User: A lone tryptophan sits on a helix in the site I am studying on a bacterial transposon-transfer assisting protein.

The target sequence is: MMVKFEENEYFLMAMFQKESRQATMEEIHNVIPYIGRDEEMLSLINSTLEKLWFLTDEAFLNMDLEPYKEEPVEDE

The starting antibody Fv is: VH: QITLKESGPTLVKPTQTLTLTCTFSGFSLATGNIVVSWIRQPPGKALEWLASILDEENNAYNPSLKSRLTVTKDTSKNQVVLTMTNMDPVDTATYYCARNVLIVIGYWGQGTLVTVSS VL: DIQMTQSPSSLSTSVGDRVTITCRASQDISRYLAWYQQKPGKAPKLLIYDATTRQSGVASRFSGSGSGTDFTFTISSLQPEDVATYFCQQYYQTLFTFGQGTKLEIK

How do they meet?

Advisor: All structures and outcomes here are computed predictions, and real binding may differ. Numbering is sequential along each chain; antibody residues carry VH or VL, and unprefixed residues are the target's.

That tryptophan, Trp53, lies against CDR-H3 and CDR-L3, with Phe54 beside it. CDR-H2 reaches the target's N-terminus, while CDR-L1 faces polar Gln22, Glu26 and His29.

User: What do VL p.Arg31Lys and VL p.Tyr92Glu do together?

Advisor: They are predicted to be tolerated, and the starting design remains the parent. VL Lys31 gives up the Glu26 salt bridge, keeps a hydrogen bond to His29 and adds one to Asn30. VL Glu92 gains a salt bridge with Arg21 but puts negative charge near Asp57, the tyrosine's hydrogen-bond partner. Gains and losses may cancel.

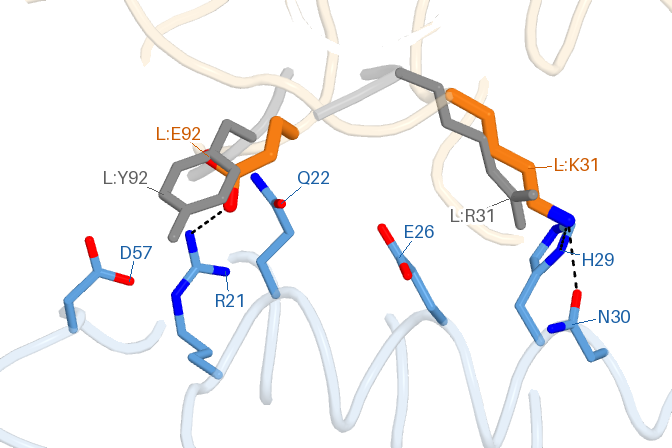
VL p.Arg31Lys and VL p.Tyr92Glu near Arg21, Glu26, His29 and Asp57, with old side chains gray, new ones orange and target residues blue. These views use one predicted model apiece and draw its polar contacts as dashes; the discussion ignores those that don't recur across predictions.

User: And VL p.Tyr32Gln?

Advisor: Predicted binding is about the same, so the parent stays. This CDR-L1 tyrosine only grazes Gln22, Met25 and Glu26, and glutamine grazes just Gln22, so there may be little to lose in this parent.

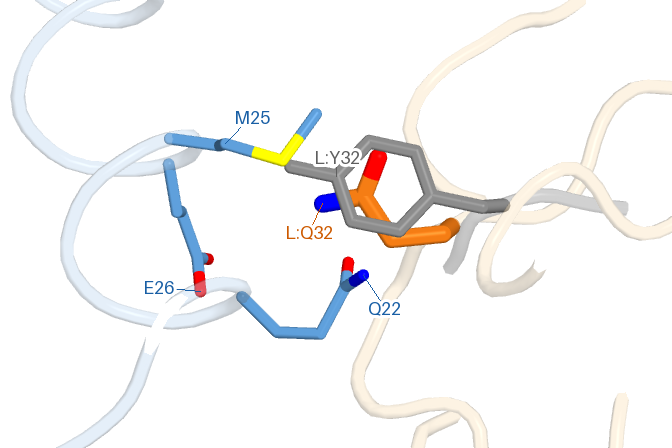
VL p.Tyr32Gln beside Gln22, Met25 and Glu26.

User: What about VH p.Asn58Glu with VL p.Phe96Tyr?

Advisor: The pair is predicted to be neutral and is not kept. In CDR-H2, VH Glu58 trades contacts with Lys4 and Lys51 for packing along Met1, Met2 and Val3 and a hydrogen bond to the Met2 backbone. Neighbouring VH Glu57 loses its Lys4 salt bridge. Either ring at VL 96 rests on Trp53.

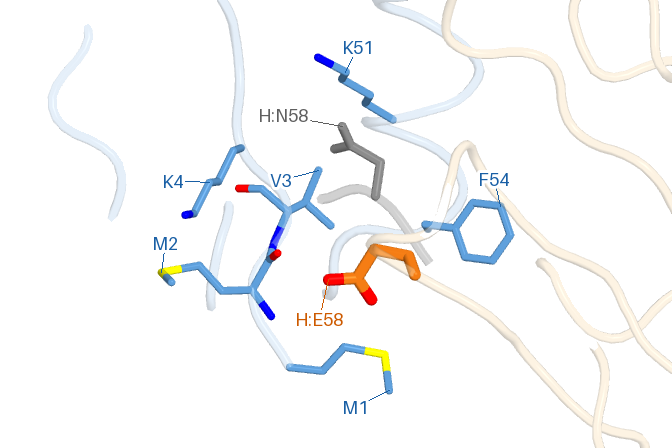
VH p.Asn58Glu with Met1 through Lys4 and Lys51.

User: How does VH p.Asn58Ile with VH p.Ile103Leu fare?

Advisor: This mutant is expected to be a stronger binder and becomes the parent. VH Ile58 gives up the hydrogen bond to the Lys4 backbone and settles against Met1, Val3 and Phe54. In CDR-H3, VH Leu103 retains Glu50 and Trp53 and also reaches Leu49. Better hydrophobic packing is the likely reason, though neither mutation can be credited alone.

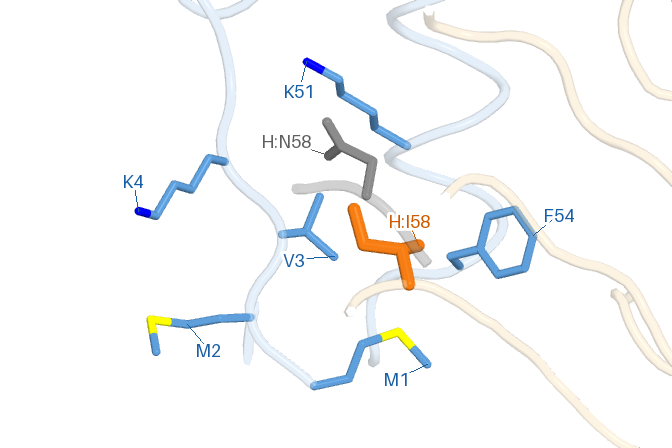
VH p.Asn58Ile among Met1, Val3, Lys4 and Phe54.

User: What does VL p.Gln93Thr do?

Advisor: It is predicted to be advantageous and is carried forward. Glutamine at this CDR-L3 position brushes Gln22 and Trp53, and threonine brushes only Trp53. These contacts do not explain the gain.

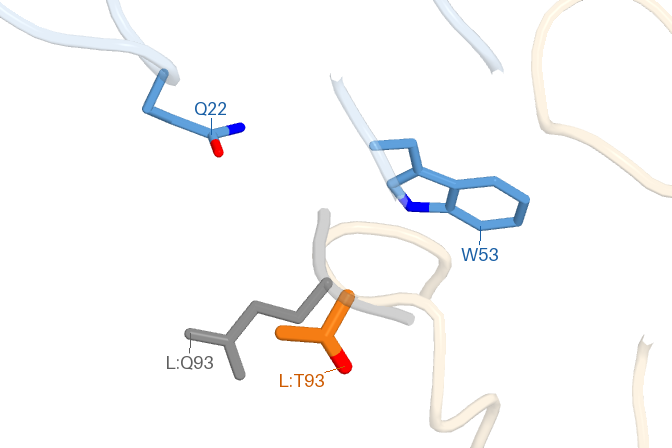
VL p.Gln93Thr near Gln22 and Trp53.

User: And VH p.Leu54Phe with VH p.Ile58Trp?

Advisor: That gives a poorer predicted binder. VH Phe54 touches Lys51, whereas the leucine lies against the target's Phe54. VH Trp58 leaves Met1 and spreads over Val3, Phe5, Lys51, Phe54 and Leu55. Despite the wider contact, two aromatic rings may fit CDR-H2 less comfortably.

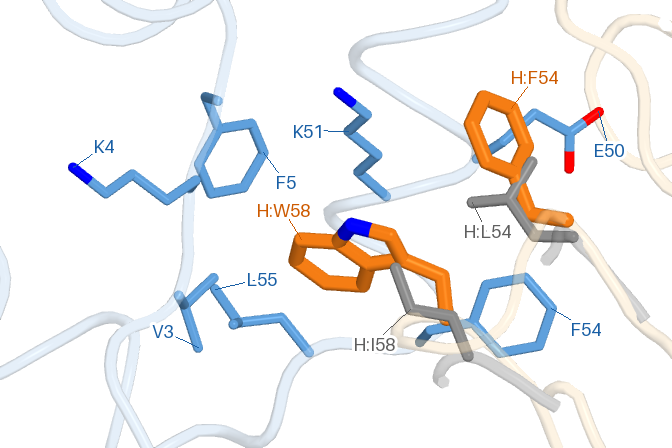
VH p.Leu54Phe and VH p.Ile58Trp with the target's Val3, Phe5, Lys51 and Phe54.

User: What happens with VH p.Asn59Lys plus VH p.Gly106Lys?

Advisor: The mutant is a better predicted binder, and both lysines join the parent. VH Lys59 only skims Phe54, much as asparagine does, and VH 106 has no lasting target contact either way. VH Ala60 regains packing against Phe54. Added positive charge might suit this acidic target, but the contacts offer no clear explanation.

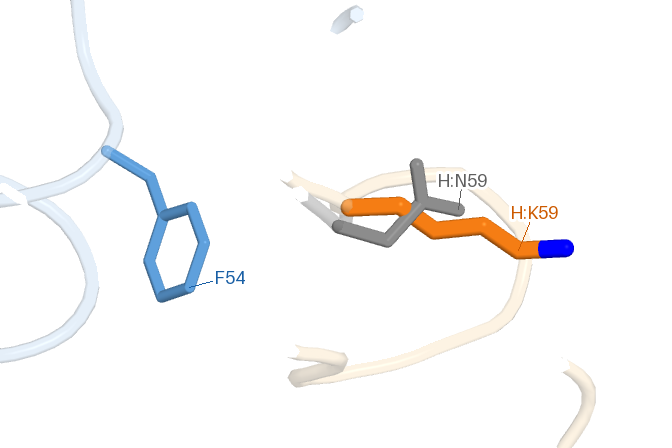
VH p.Asn59Lys near Phe54.

User: How about VH p.Leu103Ala?

Advisor: It is predicted to be severely damaging. Alanine still touches Trp53 but cannot reach Leu49 or Glu50, and adjacent VH Leu102 loses its Ile32 contact and its backbone hydrogen bond to Asn46. The longer side chain probably seats CDR-H3 against the helix.

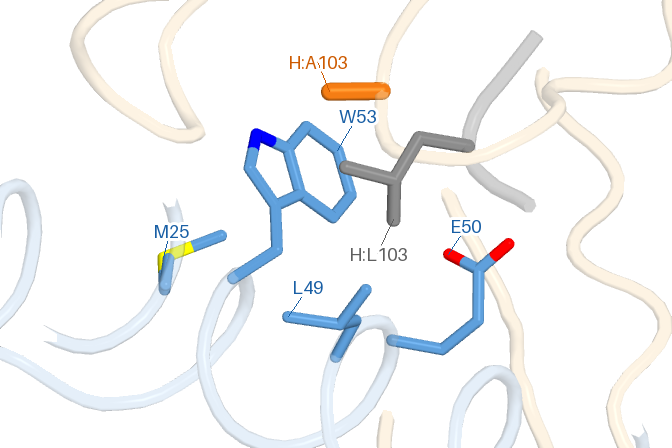
VH p.Leu103Ala facing Leu49, Glu50 and Trp53.

User: And VH p.Leu102Asn with VL p.Tyr32Lys?

Advisor: A much weaker binder is expected. VH Asn102 keeps the backbone bond to Asn46 but loses nonpolar contact with Ile32. In this parent VL Tyr32 hydrogen-bonds to Glu26 and lies against it and His29; lysine offers only a Glu26 salt bridge. Lost packing at either position could be responsible.

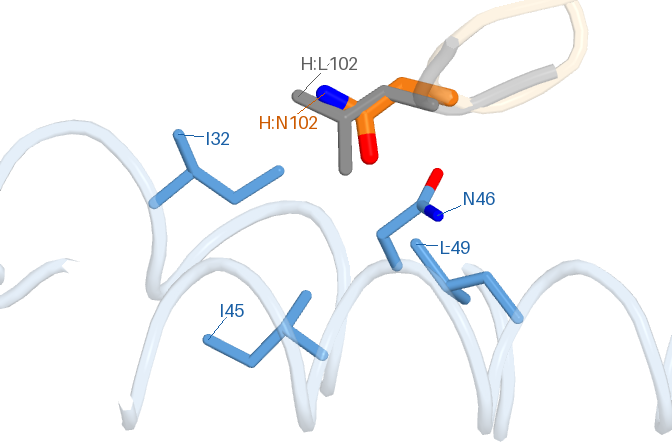
VH p.Leu102Asn beside Ile32, Ile45 and Asn46.

User: What of VH p.Val35Phe with VH p.Leu54Met?

Advisor: This is a far poorer predicted binder. In CDR-H1, VH Phe35 adds Trp53 to the valine's contacts with Glu50 and Phe54, while VH Met54 keeps Phe54 and adds Glu50. No contact disappears, so crowding against the helix is a possible but uncertain cause.

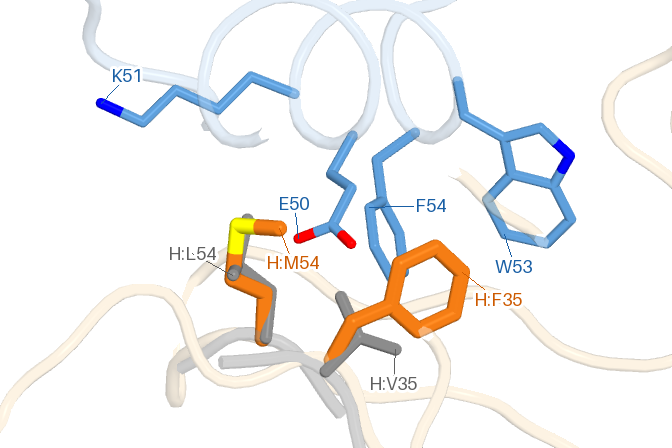
VH p.Val35Phe and VH p.Leu54Met against Glu50, Trp53 and Phe54.

User: What does VH p.Leu102Phe do?

Advisor: It is predicted to be tolerated, without displacing the parent. The ring preserves the Ile32 and Asn46 contacts and extends to Leu42 and Ile45. This patch seems to accept either hydrophobic residue without rewarding extra size.

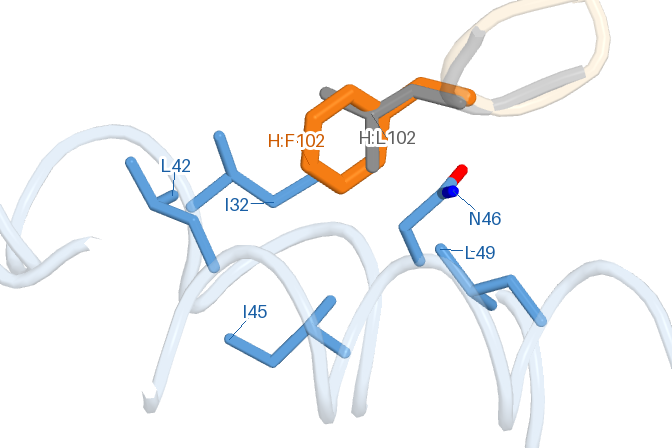
VH p.Leu102Phe among Ile32, Leu42, Ile45 and Asn46.

User: And VH p.Leu103Met with VL p.Tyr32Ile?

Advisor: The mutant is expected to be a weaker binder. VH Met103 holds Leu49 and Trp53 but loses Glu50. VL Ile32 keeps His29 but has no hydroxyl for Glu26, and VL Ser30 and VL Arg31 also lose their polar bonds to that glutamate. Either mutation may contribute.

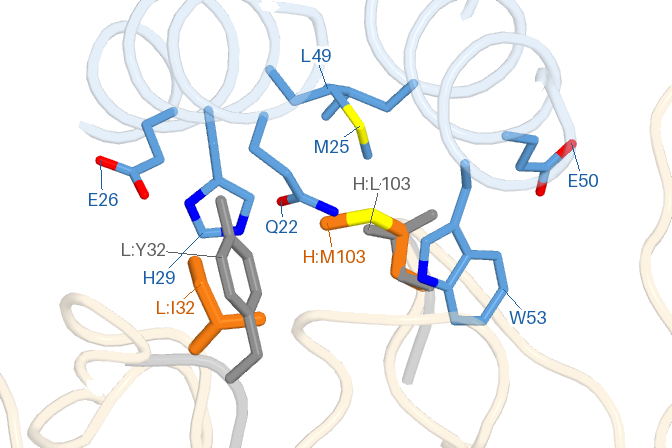
VH p.Leu103Met and VL p.Tyr32Ile with Glu26, His29, Leu49, Glu50 and Trp53.

User: How does VH p.Lys59Thr compare?

Advisor: It is a comparable predicted binder, and lysine stays. Both residues lightly touch Phe54, and threonine also skims Met1, suggesting that positive charge here is dispensable.

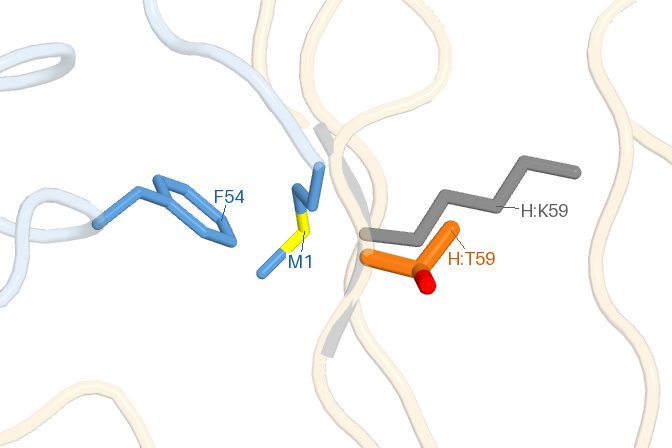
VH p.Lys59Thr near Met1 and Phe54.

User: What about VH p.Ile58Val with VL p.Tyr91Leu?

Advisor: Together they are predicted to be damaging. VH Val58 keeps Val3 and Phe54 and touches Met1. VL Leu91 loses the tyrosine's backbone hydrogen bond to Trp53, and VL Tyr32 loses its bond to Glu26. That points toward the VL mutation, although the pair cannot establish it.

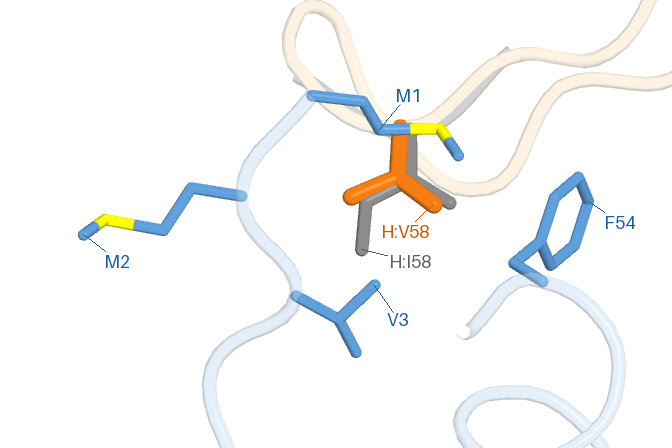
VH p.Ile58Val beside Met1, Val3 and Phe54.

User: And VH p.Ala60Tyr?

Advisor: It is expected to be a far weaker binder. Both side chains contact Phe54, so the contacts leave the drop unexplained. This CDR-H2 position may lack room for a ring.

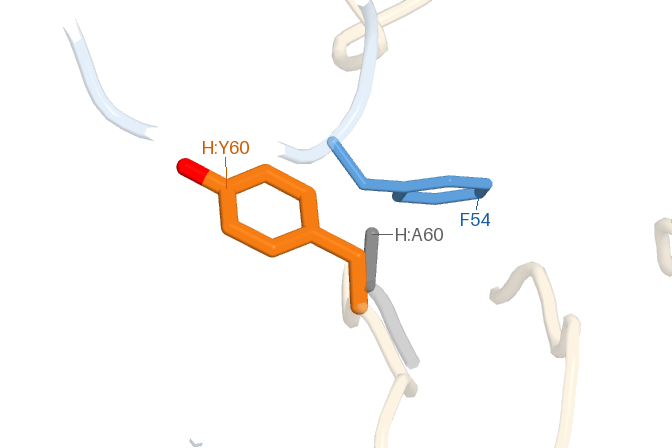
VH p.Ala60Tyr next to Phe54.

User: What happens with VH p.Asn100Leu?

Advisor: The mutation is predicted to be advantageous and enters the parent. Asparagine sits at the fringe of Glu50 and Trp53, whereas leucine packs against the tryptophan, and nearby VH Leu102 gains Ile45. A nonpolar side chain plausibly suits the broad indole ring better.

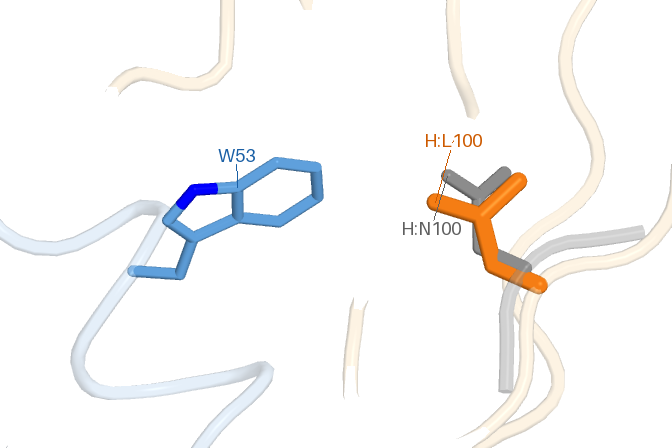
VH p.Asn100Leu beside Trp53.

User: And VH p.Leu100Ile with VL p.Phe96Arg?

Advisor: A much poorer predicted binder results. VH Ile100 loses Trp53 and only grazes Glu50. VL Arg96 still touches Trp53, but brings charge into a largely nonpolar cluster. The VL Tyr91 bond to Trp53 disappears, as do the VL Arg31 and VL Tyr32 bonds to Glu26. Altered branching, charge or both could be the cause.

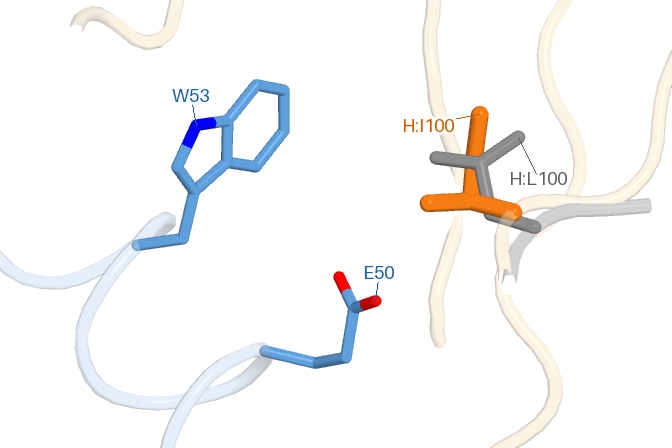
VH p.Leu100Ile near Glu50 and Trp53.

User: What does VL p.Thr94Trp do?

Advisor: It is predicted to be tolerated but is not adopted. Either residue lies against Trp53 and Phe54, while VH Leu54 loses its contact with the target's Phe54. The added bulk in CDR-L3 appears to bring no net benefit.

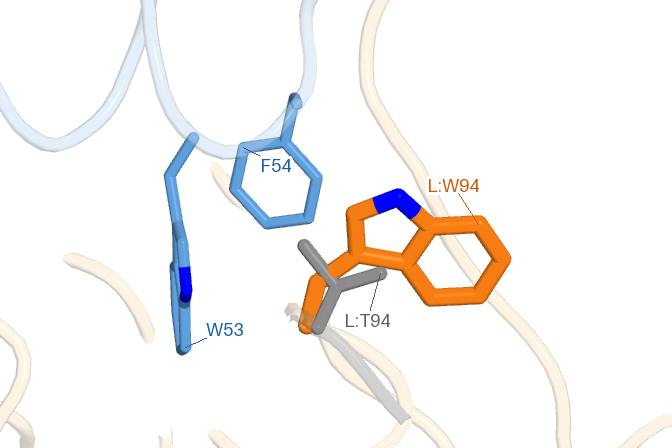
VL p.Thr94Trp against Trp53 and Phe54.

User: Which design ranks highest overall?

Advisor: The current parent, which is expected to be a far stronger binder than the start and has a confidently modelled interface. It carries p.Asn58Ile, p.Asn59Lys, p.Asn100Leu, p.Ile103Leu and p.Gly106Lys in VH, and p.Gln93Thr in VL.

Its sequence is: VH: QITLKESGPTLVKPTQTLTLTCTFSGFSLATGNIVVSWIRQPPGKALEWLASILDEEIKAYNPSLKSRLTVTKDTSKNQVVLTMTNMDPVDTATYYCARLVLLVIKYWGQGTLVTVSS VL: DIQMTQSPSSLSTSVGDRVTITCRASQDISRYLAWYQQKPGKAPKLLIYDATTRQSGVASRFSGSGSGTDFTFTISSLQPEDVATYFCQQYYTTLFTFGQGTKLEIK

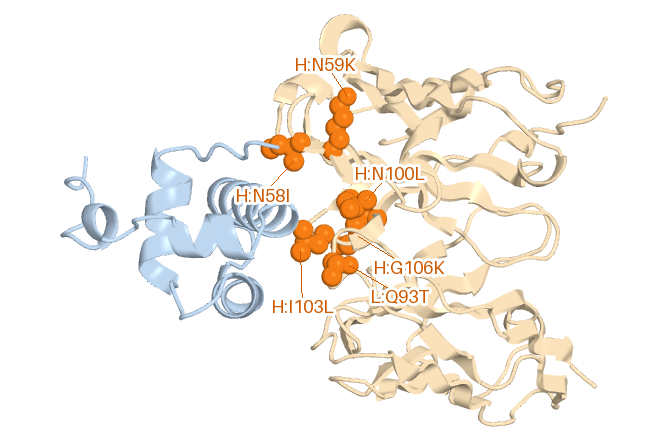
The whole final complex, with the target pale blue, the binder pale orange and side chains that differ from the start as orange spheres.

User: So what does this target want from a binder?

Advisor: The predictions favor medium-sized hydrophobic side chains around Trp53 and Phe54: leucine at VH 100 and VH 103, and isoleucine at VH 58, reaching toward Met1 and Val3. They accept leucine or phenylalanine at VH 102 against Ile32, and favor keeping an aromatic ring at VL 96 and the VL Tyr91 backbone bond to Trp53. On the polar flank, VL Ser30, VL Arg31 and VL Tyr32 supply partners for Glu26. Threonine is preferred at VL 93 for unclear reasons, while VH 59 and VL 94 allow some variation.

The clearest things to avoid are alanine at VH 103 and tyrosine at VH 60. With less certainty, because the evidence comes from paired mutations, the predictions also disfavor extra bulk across VH 35, VH 54 and VH 58, a polar residue at VH 102, and positive charge at VL 96.